Changing a nanobody against FliS

The target was FliS, the flagellar secretion chaperone from Borreliaceae.

Target sequence: MIAKENIYKQTQINTSNPLSILIMLYDKAIQDLKVAKELIQDGNWQNGIKANEKIFHAQEIITELMSTLNFEQGGNISTNLLSIYSFLNKELENVLLKKEIHKIDNVIKQLQILNLAWKKLGKKENNITHNKLGINIVS

Starting nanobody, numbered sequentially along its chain: EVQLVESGGGLVQPGRSLTLSCAASGFTVSDYLMGWYRQAPGKQRELVAAIVGRTIKYADSVKGRFTISRDNAKNSIYLQMNSLRPEDTALYYCAAQELGEFEPYWGQGTQVTVSS

Backbone model:
Amino acid sequence: MIAKENIYKQTQINTSNPLSILIMLYDKAIQDLKVAKELIQDGNWQNGIKANEKIFHAQEIITELMSTLNFEQGGNISTNLLSIYSFLNKELENVLLKKEIHKIDNVIKQLQILNLAWKKLGKKENNITHNKLGINIVS
Amino acid sequence: EVQLVESGGGLVQPGRSLTLSCAASGFTVSDYLMGWYRQAPGKQRELVAAIVGRTIKYADSVKGRFTISRDNAKNSIYLQMNSLRPEDTALYYCAAQELGEFEPYWGQGTQVTVSS
């Protein structure tokens, strides 16, 4: 339904954050949500409070990602990302308000798909460096 | 089932103002990413303004001159266009994008012509 594979293959995504900072923000949001899942699985009320704090922090990160979208160069990619981020924050709100815990897994999955696409873009830019430092040197 | 009906286009002189309206049916505008796009002859369709939740975004070329707004009671969005310039001449489209989806619904467009 969301985070279609084609969106992260396009090279025209424009954001005001450097690519490395973008990847770090994704990693942080994903980690927050994984920690929230573990806390919910433990079942005690104190961990439930901590889980909600982690979910809220992930929502703040996604909101920051929305604020950095640049539509002059991004075009349809930027509007699609805004749509996806808005959906993910709404899903997390449903976790917080309606206890629809299973939605955390889908949000993590969608963020991971987008994060992988960003990492692939970074690897294209550094392809020569990776080849020189990679397996041939170590072997 | 989803319909978007634009209105309010016309011929205006440079420096004047115009308000575009988009009435939506088949969905609730507050649940969608709503936007105004424009297409000038020979150019690609470009985003002018978008609204989703409390987030509003503008193209740099219209910031400070155009304002997008949403009226949930009328299930409509608007584009207030001030200080119009000849380069604002275009066919203006209302668009609605279901959250998490890529394919927006499009209206048929309303022409705005800024000319002496």

Every structure and every verdict on binding here was predicted by computation, and none was measured.

The first variant was p.Glu98Ser, in the nanobody's CDR3 loop, where Glu98 made a backbone hydrogen bond to target Ser83. In silico it drew level with the parent sequence, meaning the best design so far, and was not kept. Serine made the same bond, which probably needed no particular side chain, although binder Phe102 lost contact with target Ile7.

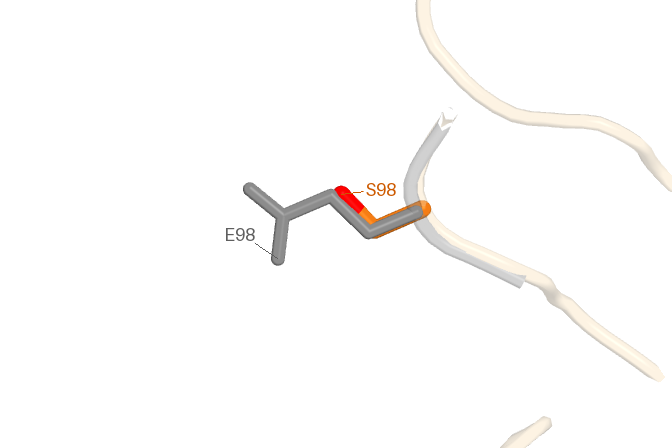
In this view of p.Glu98Ser the old side chain is gray and the new one orange, while target residues, blue in the close-ups, are too distant to appear. Here and below, any dashes link polar atoms that lie close in one sampled model; a bond that most other predictions lack is treated as absent in the text.

Next came p.Asp31Arg/p.Leu99Asn. Asp31, in CDR1, grazed target Lys90, and Leu99, in CDR3, rested against target Ser86 and Phe87. The pair underperformed in silico and was dropped. No reliable pose emerged. Placing a positive charge near a lysine could have hurt, as could making a hydrophobic contact polar, and this variant could not separate the two.

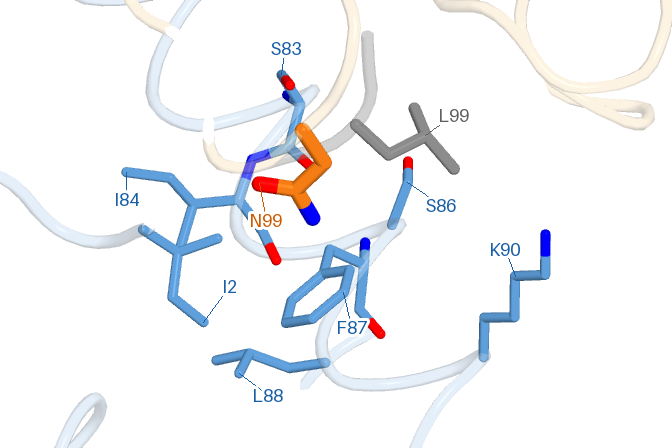
The p.Leu99Asn change is overlaid on the parent's pose near target Ser83, Ser86, Phe87 and Lys90.

With p.Leu33Thr, the change fell on a CDR1 leucine that lay against target Leu82 and Ser83. It underperformed in silico, and the parent sequence stood. The nanobody could not be placed with confidence. Threonine is shorter and more polar than leucine, so it may have covered this patch of helix poorly.

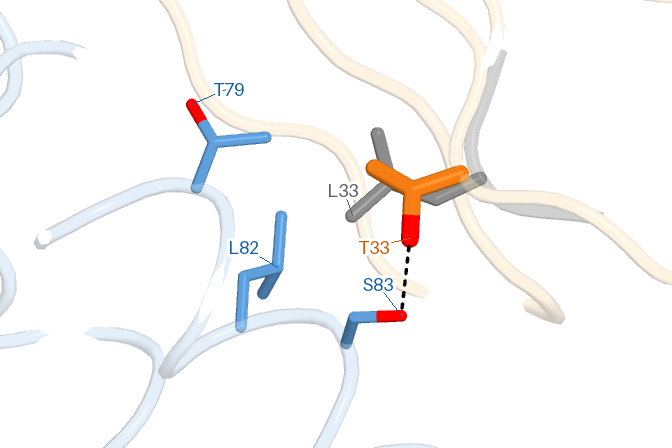
Here p.Leu33Thr appears with target Thr79, Leu82 and Ser83.

In CDR2, p.Ala59Leu replaced an alanine that only brushed target Glu72. This variant outperformed the parent sequence in silico and took its place. Leu59 packed against Glu72, while binder Phe102 lost its contact with target Ile7. The longer side chain plausibly helped by reaching the nonpolar stem of the glutamate.

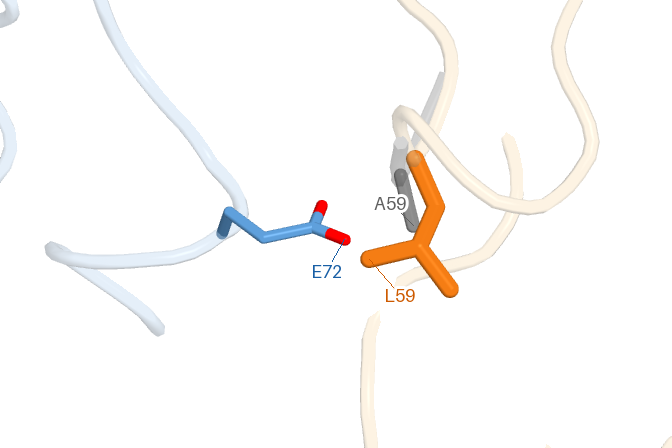
The p.Ala59Leu change is shown beside target Glu72.

On that background, p.Leu99Met/p.Gly100Ala altered two CDR3 neighbors. Leu99 sat against target Ser86 and Phe87, and the Gly100 backbone hydrogen-bonded to target Ser83, including to its main chain. The variant underperformed badly in silico and was discarded, with no trustworthy pose. Methionine may have fitted less well than branched leucine, or alanine's methyl group may have disturbed a close approach between backbones.

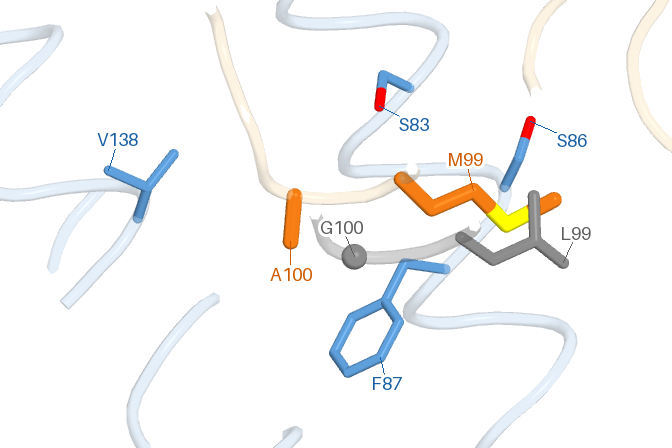
Target Ser83, Ser86, Phe87 and Val138 are drawn around p.Leu99Met/p.Gly100Ala.

The single change p.Leu99Phe put an aromatic ring where leucine met target Ser86 and Phe87. It underperformed by a wide margin in silico, so leucine stayed. There was no dependable structure to inspect, but since both residues are hydrophobic, the larger, flatter shape was the likelier problem.

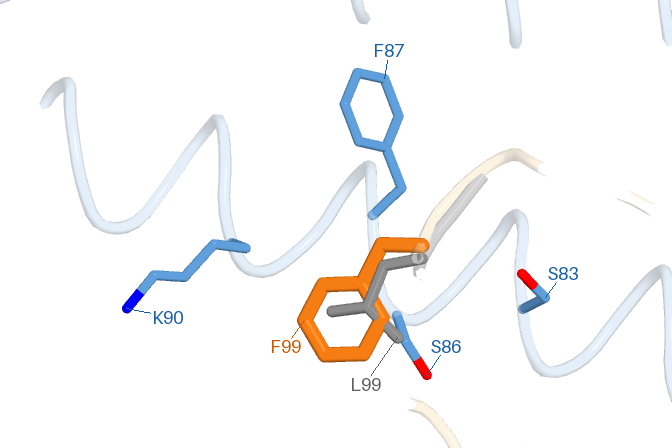
This view shows p.Leu99Phe with target Ser83, Ser86, Phe87 and Lys90.

Near the start of CDR3, p.Gln97Tyr replaced a glutamine that hydrogen-bonded to target Asn80. In silico, the variant greatly underperformed the parent sequence and was set aside. Its position on FliS was uncertain. Perhaps the rigid tyrosine ring needed more room than the helix allowed.

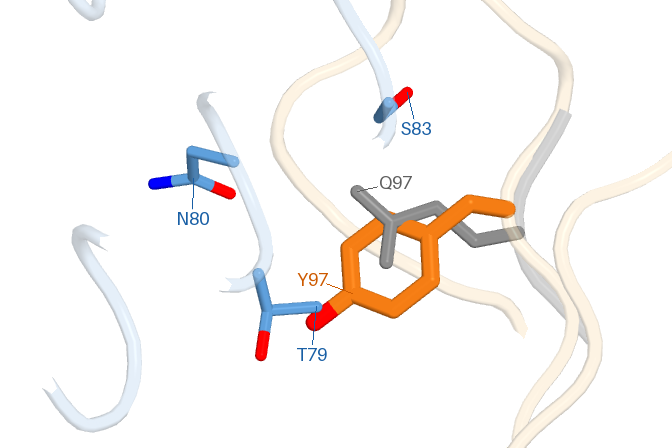
Target Thr79, Asn80 and Ser83 accompany p.Gln97Tyr.

Back in CDR2, p.Ala50Leu enlarged a residue that had no consistent contact with the target. It outperformed in silico and joined Leu59 in the parent sequence. Leu50 reached target Phe71 and Leu82, although binder Thr55 no longer packed against target Met66. The leucine probably filled a space that alanine had left open, burying hydrophobic surface on both proteins.

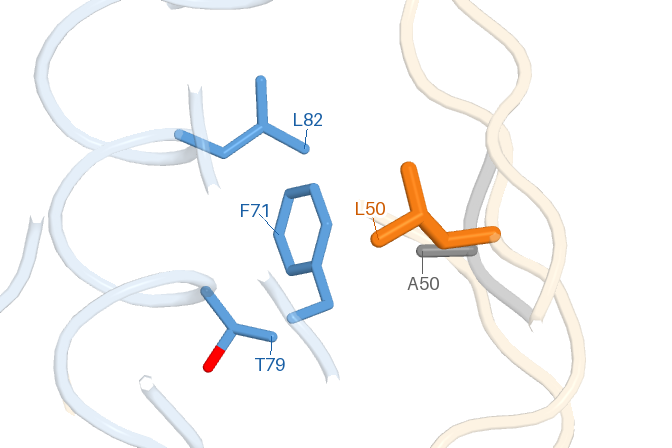
The p.Ala50Leu change is drawn with target Phe71, Thr79 and Leu82.

Then came p.Gln97Ile. By now the glutamine both hydrogen-bonded to target Asn80 and leaned on target Ser83. The isoleucine variant outperformed the parent sequence in silico and was carried forward. Yet Ile97 gave up the hydrogen bond and only skimmed target Thr79 and Ser83, so the contacts did not explain the gain. A compact, branched residue may have supported the loop in a way that tyrosine could not.

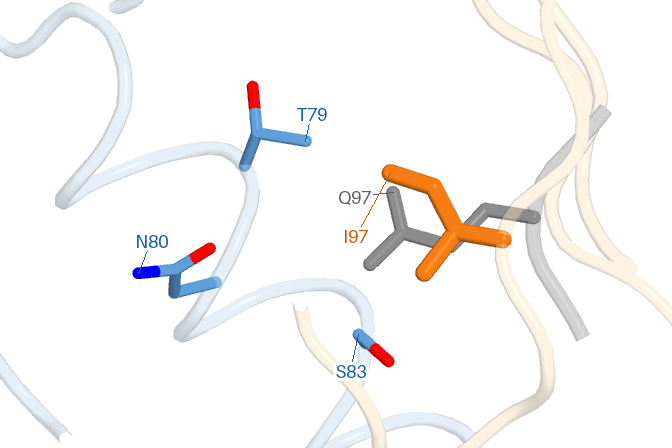
Here p.Gln97Ile is seen beside target Thr79, Asn80 and Ser83.

Further along CDR3, p.Phe102Ile removed a ring that lay across target Asn80 and Ile84. The variant underperformed sharply in silico and went no further. Ile102 still touched Asn80 but no longer packed against Ile84, suggesting that this position needed the ring's reach as well as its hydrophobic character.

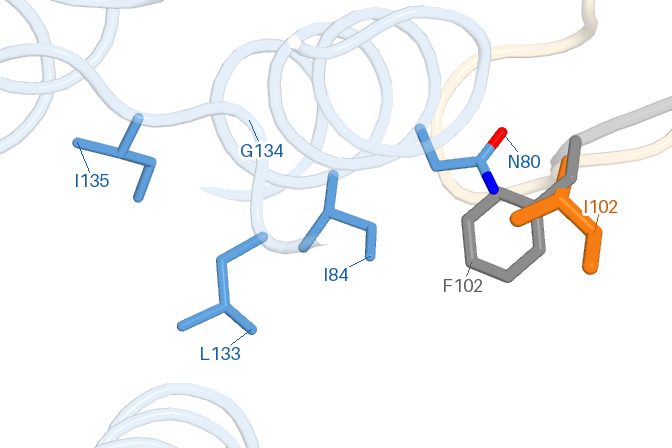
The view of p.Phe102Ile includes target Asn80, Ile84, Leu133 and Ile135.

The change p.Asp31Arg then returned alone. In the current parent sequence, Asp31 formed a salt bridge with target Lys90. Arginine underperformed heavily in silico, and aspartate was retained. No convincing pose was found, but the likely cause was that an attraction between opposite charges had become a repulsion between positive ones.

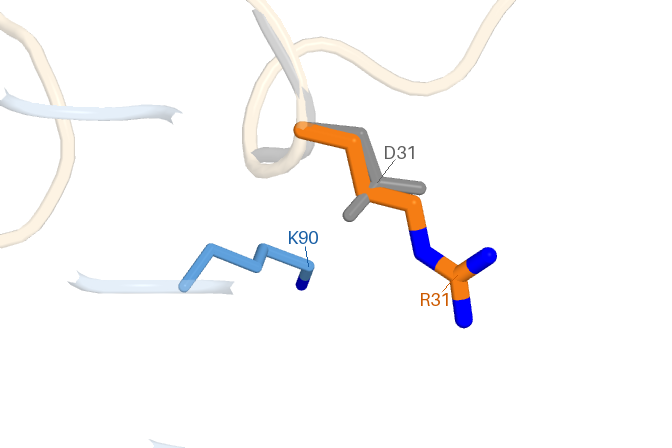
Laid onto the parent's pose, p.Asp31Arg is shown with target Lys90.

With p.Leu99Trp, the largest side chain replaced the leucine facing target Ser86 and Phe87. In silico this underperformed severely and was rejected. The complex could not be modelled confidently. As with phenylalanine, a broad ring probably fitted poorly against this part of the helix.

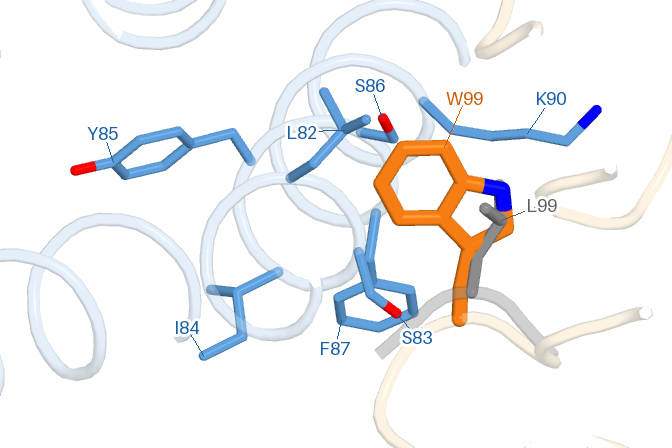
An overlay on the parent's pose places p.Leu99Trp among target Ser83, Ser86, Phe87 and Lys90.

The variant p.Lys57Tyr/p.Glu101Phe involved two loops. Lys57, in CDR2, hydrogen-bonded to the backbone of target Met66 and Ser67 and lay against target Phe71, while Glu101, in CDR3, bonded through its backbone to target Ser83. Together the changes greatly underperformed in silico, and neither was kept. The pose was unresolved. Tyrosine may have failed to replace lysine's bonds to the backbone oxygens, or phenylalanine may have reshaped CDR3, but neither change was tested alone.

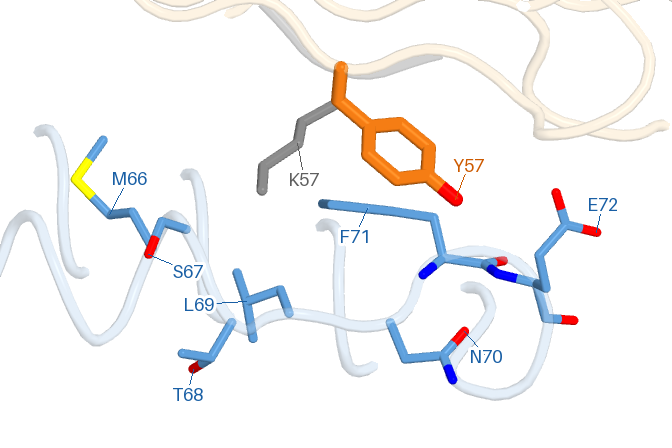
The p.Lys57Tyr change is superimposed on the parent's pose near target Met66, Ser67, Phe71 and Glu72.

Next, p.Leu99Lys brought a positive charge to the leucine's place against target Ser86 and Phe87. It underperformed the parent sequence by a long way in silico and was dropped. No reliable placement resulted. Lysine presumably matched the aromatic surface less well, and nearby target Lys90 may have repelled it.

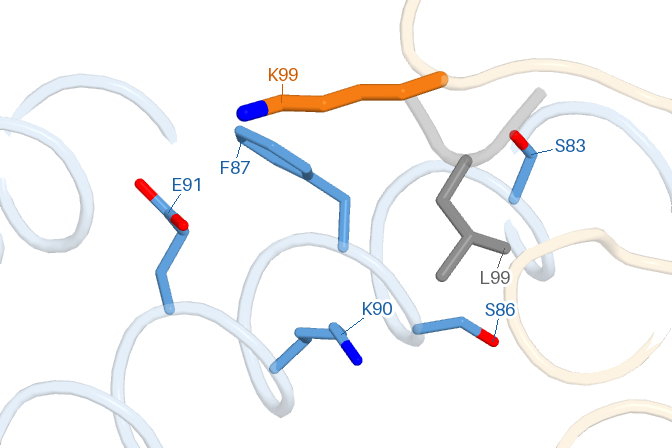
On the parent's pose, p.Leu99Lys appears with target Ser86, Phe87, Lys90 and Glu91.

The opposite charge came with p.Leu99Asp, at the same contact with target Ser86 and Phe87. This too underperformed markedly in silico, leaving leucine in place. The modelled contacts looked attractive, since Asp99 hydrogen-bonded to Ser86, touched Phe87 and formed a salt bridge with target Lys90. They apparently did not repay the cost of stripping water from a charged group and losing leucine's hydrophobic surface.

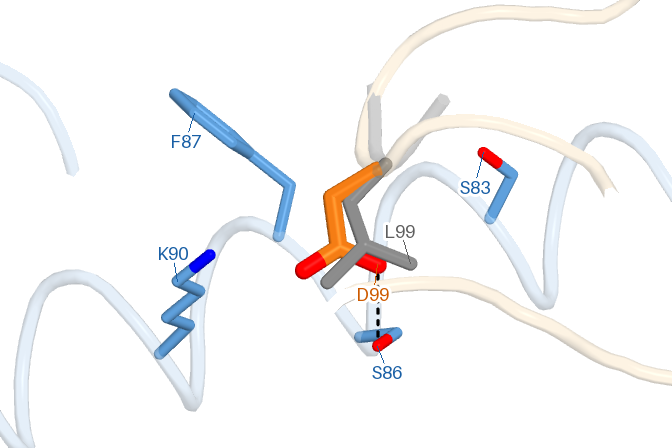
Target Ser83, Ser86, Phe87 and Lys90 surround p.Leu99Asp.

In p.Phe102Asp, aspartate replaced the CDR3 ring covering target Asn80 and Ile84. The variant strongly underperformed in silico and was not adopted. It yielded no credible pose. Taken with the isoleucine result, this suggested a need for a large nonpolar surface, which a short, charged side chain could not supply.

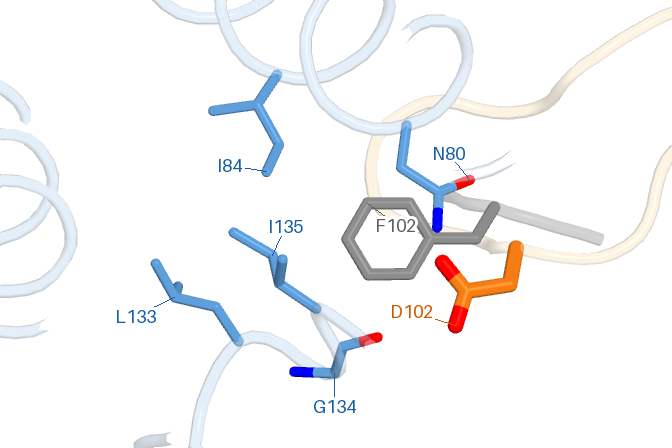
The p.Phe102Asp change is laid onto the parent's pose beside target Asn80, Ile84, Leu133 and Ile135.

Two CDR2 changes were combined in p.Thr55Ile/p.Leu59Ala. Thr55 made only glancing contact with target Met66 and Leu82, and Leu59 by this stage merely grazed target Glu72. The pair outperformed in silico, and both entered the parent sequence. Ile55 packed against Met66, while the restored Ala59 still brushed Glu72. Hydrophobic contact with the methionine may have helped, and Leu59 may have become dispensable once its earlier packing faded, but the credit could not be divided.

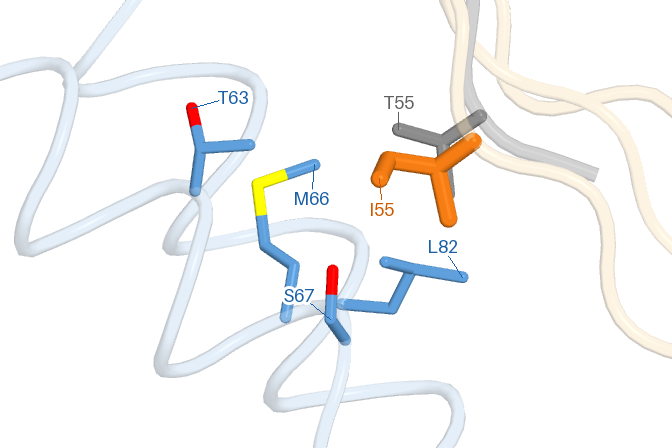
This view shows p.Thr55Ile with target Thr63, Met66, Ser67 and Leu82.

The change p.Leu50Phe enlarged the CDR2 leucine that nestled against target Phe71 and Leu82. In silico it underperformed by a large margin, and leucine remained. Phe50 touched the same two residues, but binder Lys57 lost its hydrogen bond to the backbone of target Met66. The ring may have overfilled a space that alanine had underfilled, disturbing its neighbors.

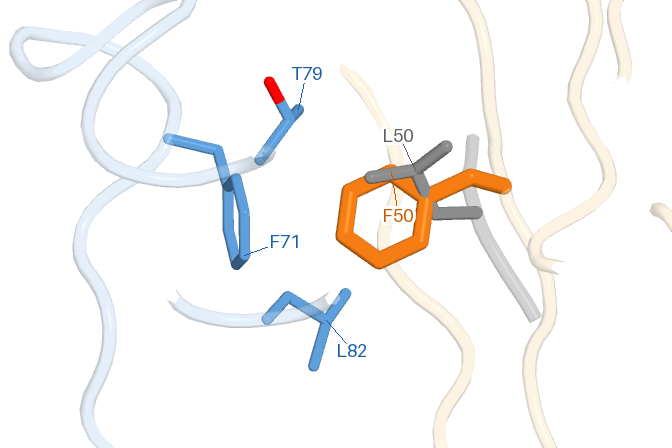
Target Phe71, Thr79 and Leu82 are drawn with p.Leu50Phe.

The best design overall was therefore p.Ala50Leu/p.Thr55Ile/p.Gln97Ile, with position 59 back at its original alanine. It far outperformed the starting nanobody in silico, and its interface was predicted with confidence.

Final sequence: EVQLVESGGGLVQPGRSLTLSCAASGFTVSDYLMGWYRQAPGKQRELVALIVGRIIKYADSVKGRFTISRDNAKNSIYLQMNSLRPEDTALYYCAAIELGEFEPYWGQGTQVTVSS

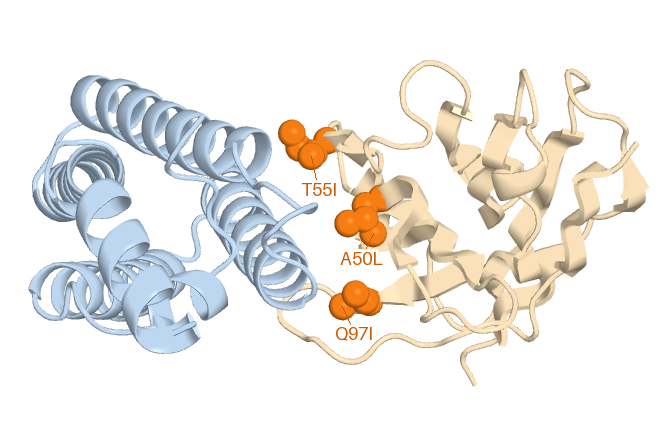
The whole final complex shows the target in pale blue and the binder in pale orange, with side chains that differ from the start as orange spheres.

So what did FliS want from a binder? The predictions favored medium-sized aliphatic side chains over target Met66, Phe71 and Leu82. Binder Leu50 and Ile55 supplied them alongside Leu33, Leu47 and Val52, although the last two were never varied. In CDR3, the predictions favored isoleucine at 97, leucine at 99 against target Ser86 and Phe87, and phenylalanine at 102 across target Asn80 and Ile84.

Polar contacts framed that packing. The backbone of binder Glu98, Gly100 and Glu101 bonded to target Ser83, binder Lys57 reached the backbone of target Met66 and Ser67, and the backbone of binder Asp60 bonded to target Glu72. Opposite target Lys90, the acidic binder Asp31 was much preferred to arginine.

The predictions argued against aromatic rings at binder positions 50, 97 and 99, either charge at 99, a positive charge at 31, and smaller residues at 33 or 102. For predicted binding to this surface, a hydrophobic side chain of fitting size and shape seemed to count for more than extra bulk or extra polar contacts.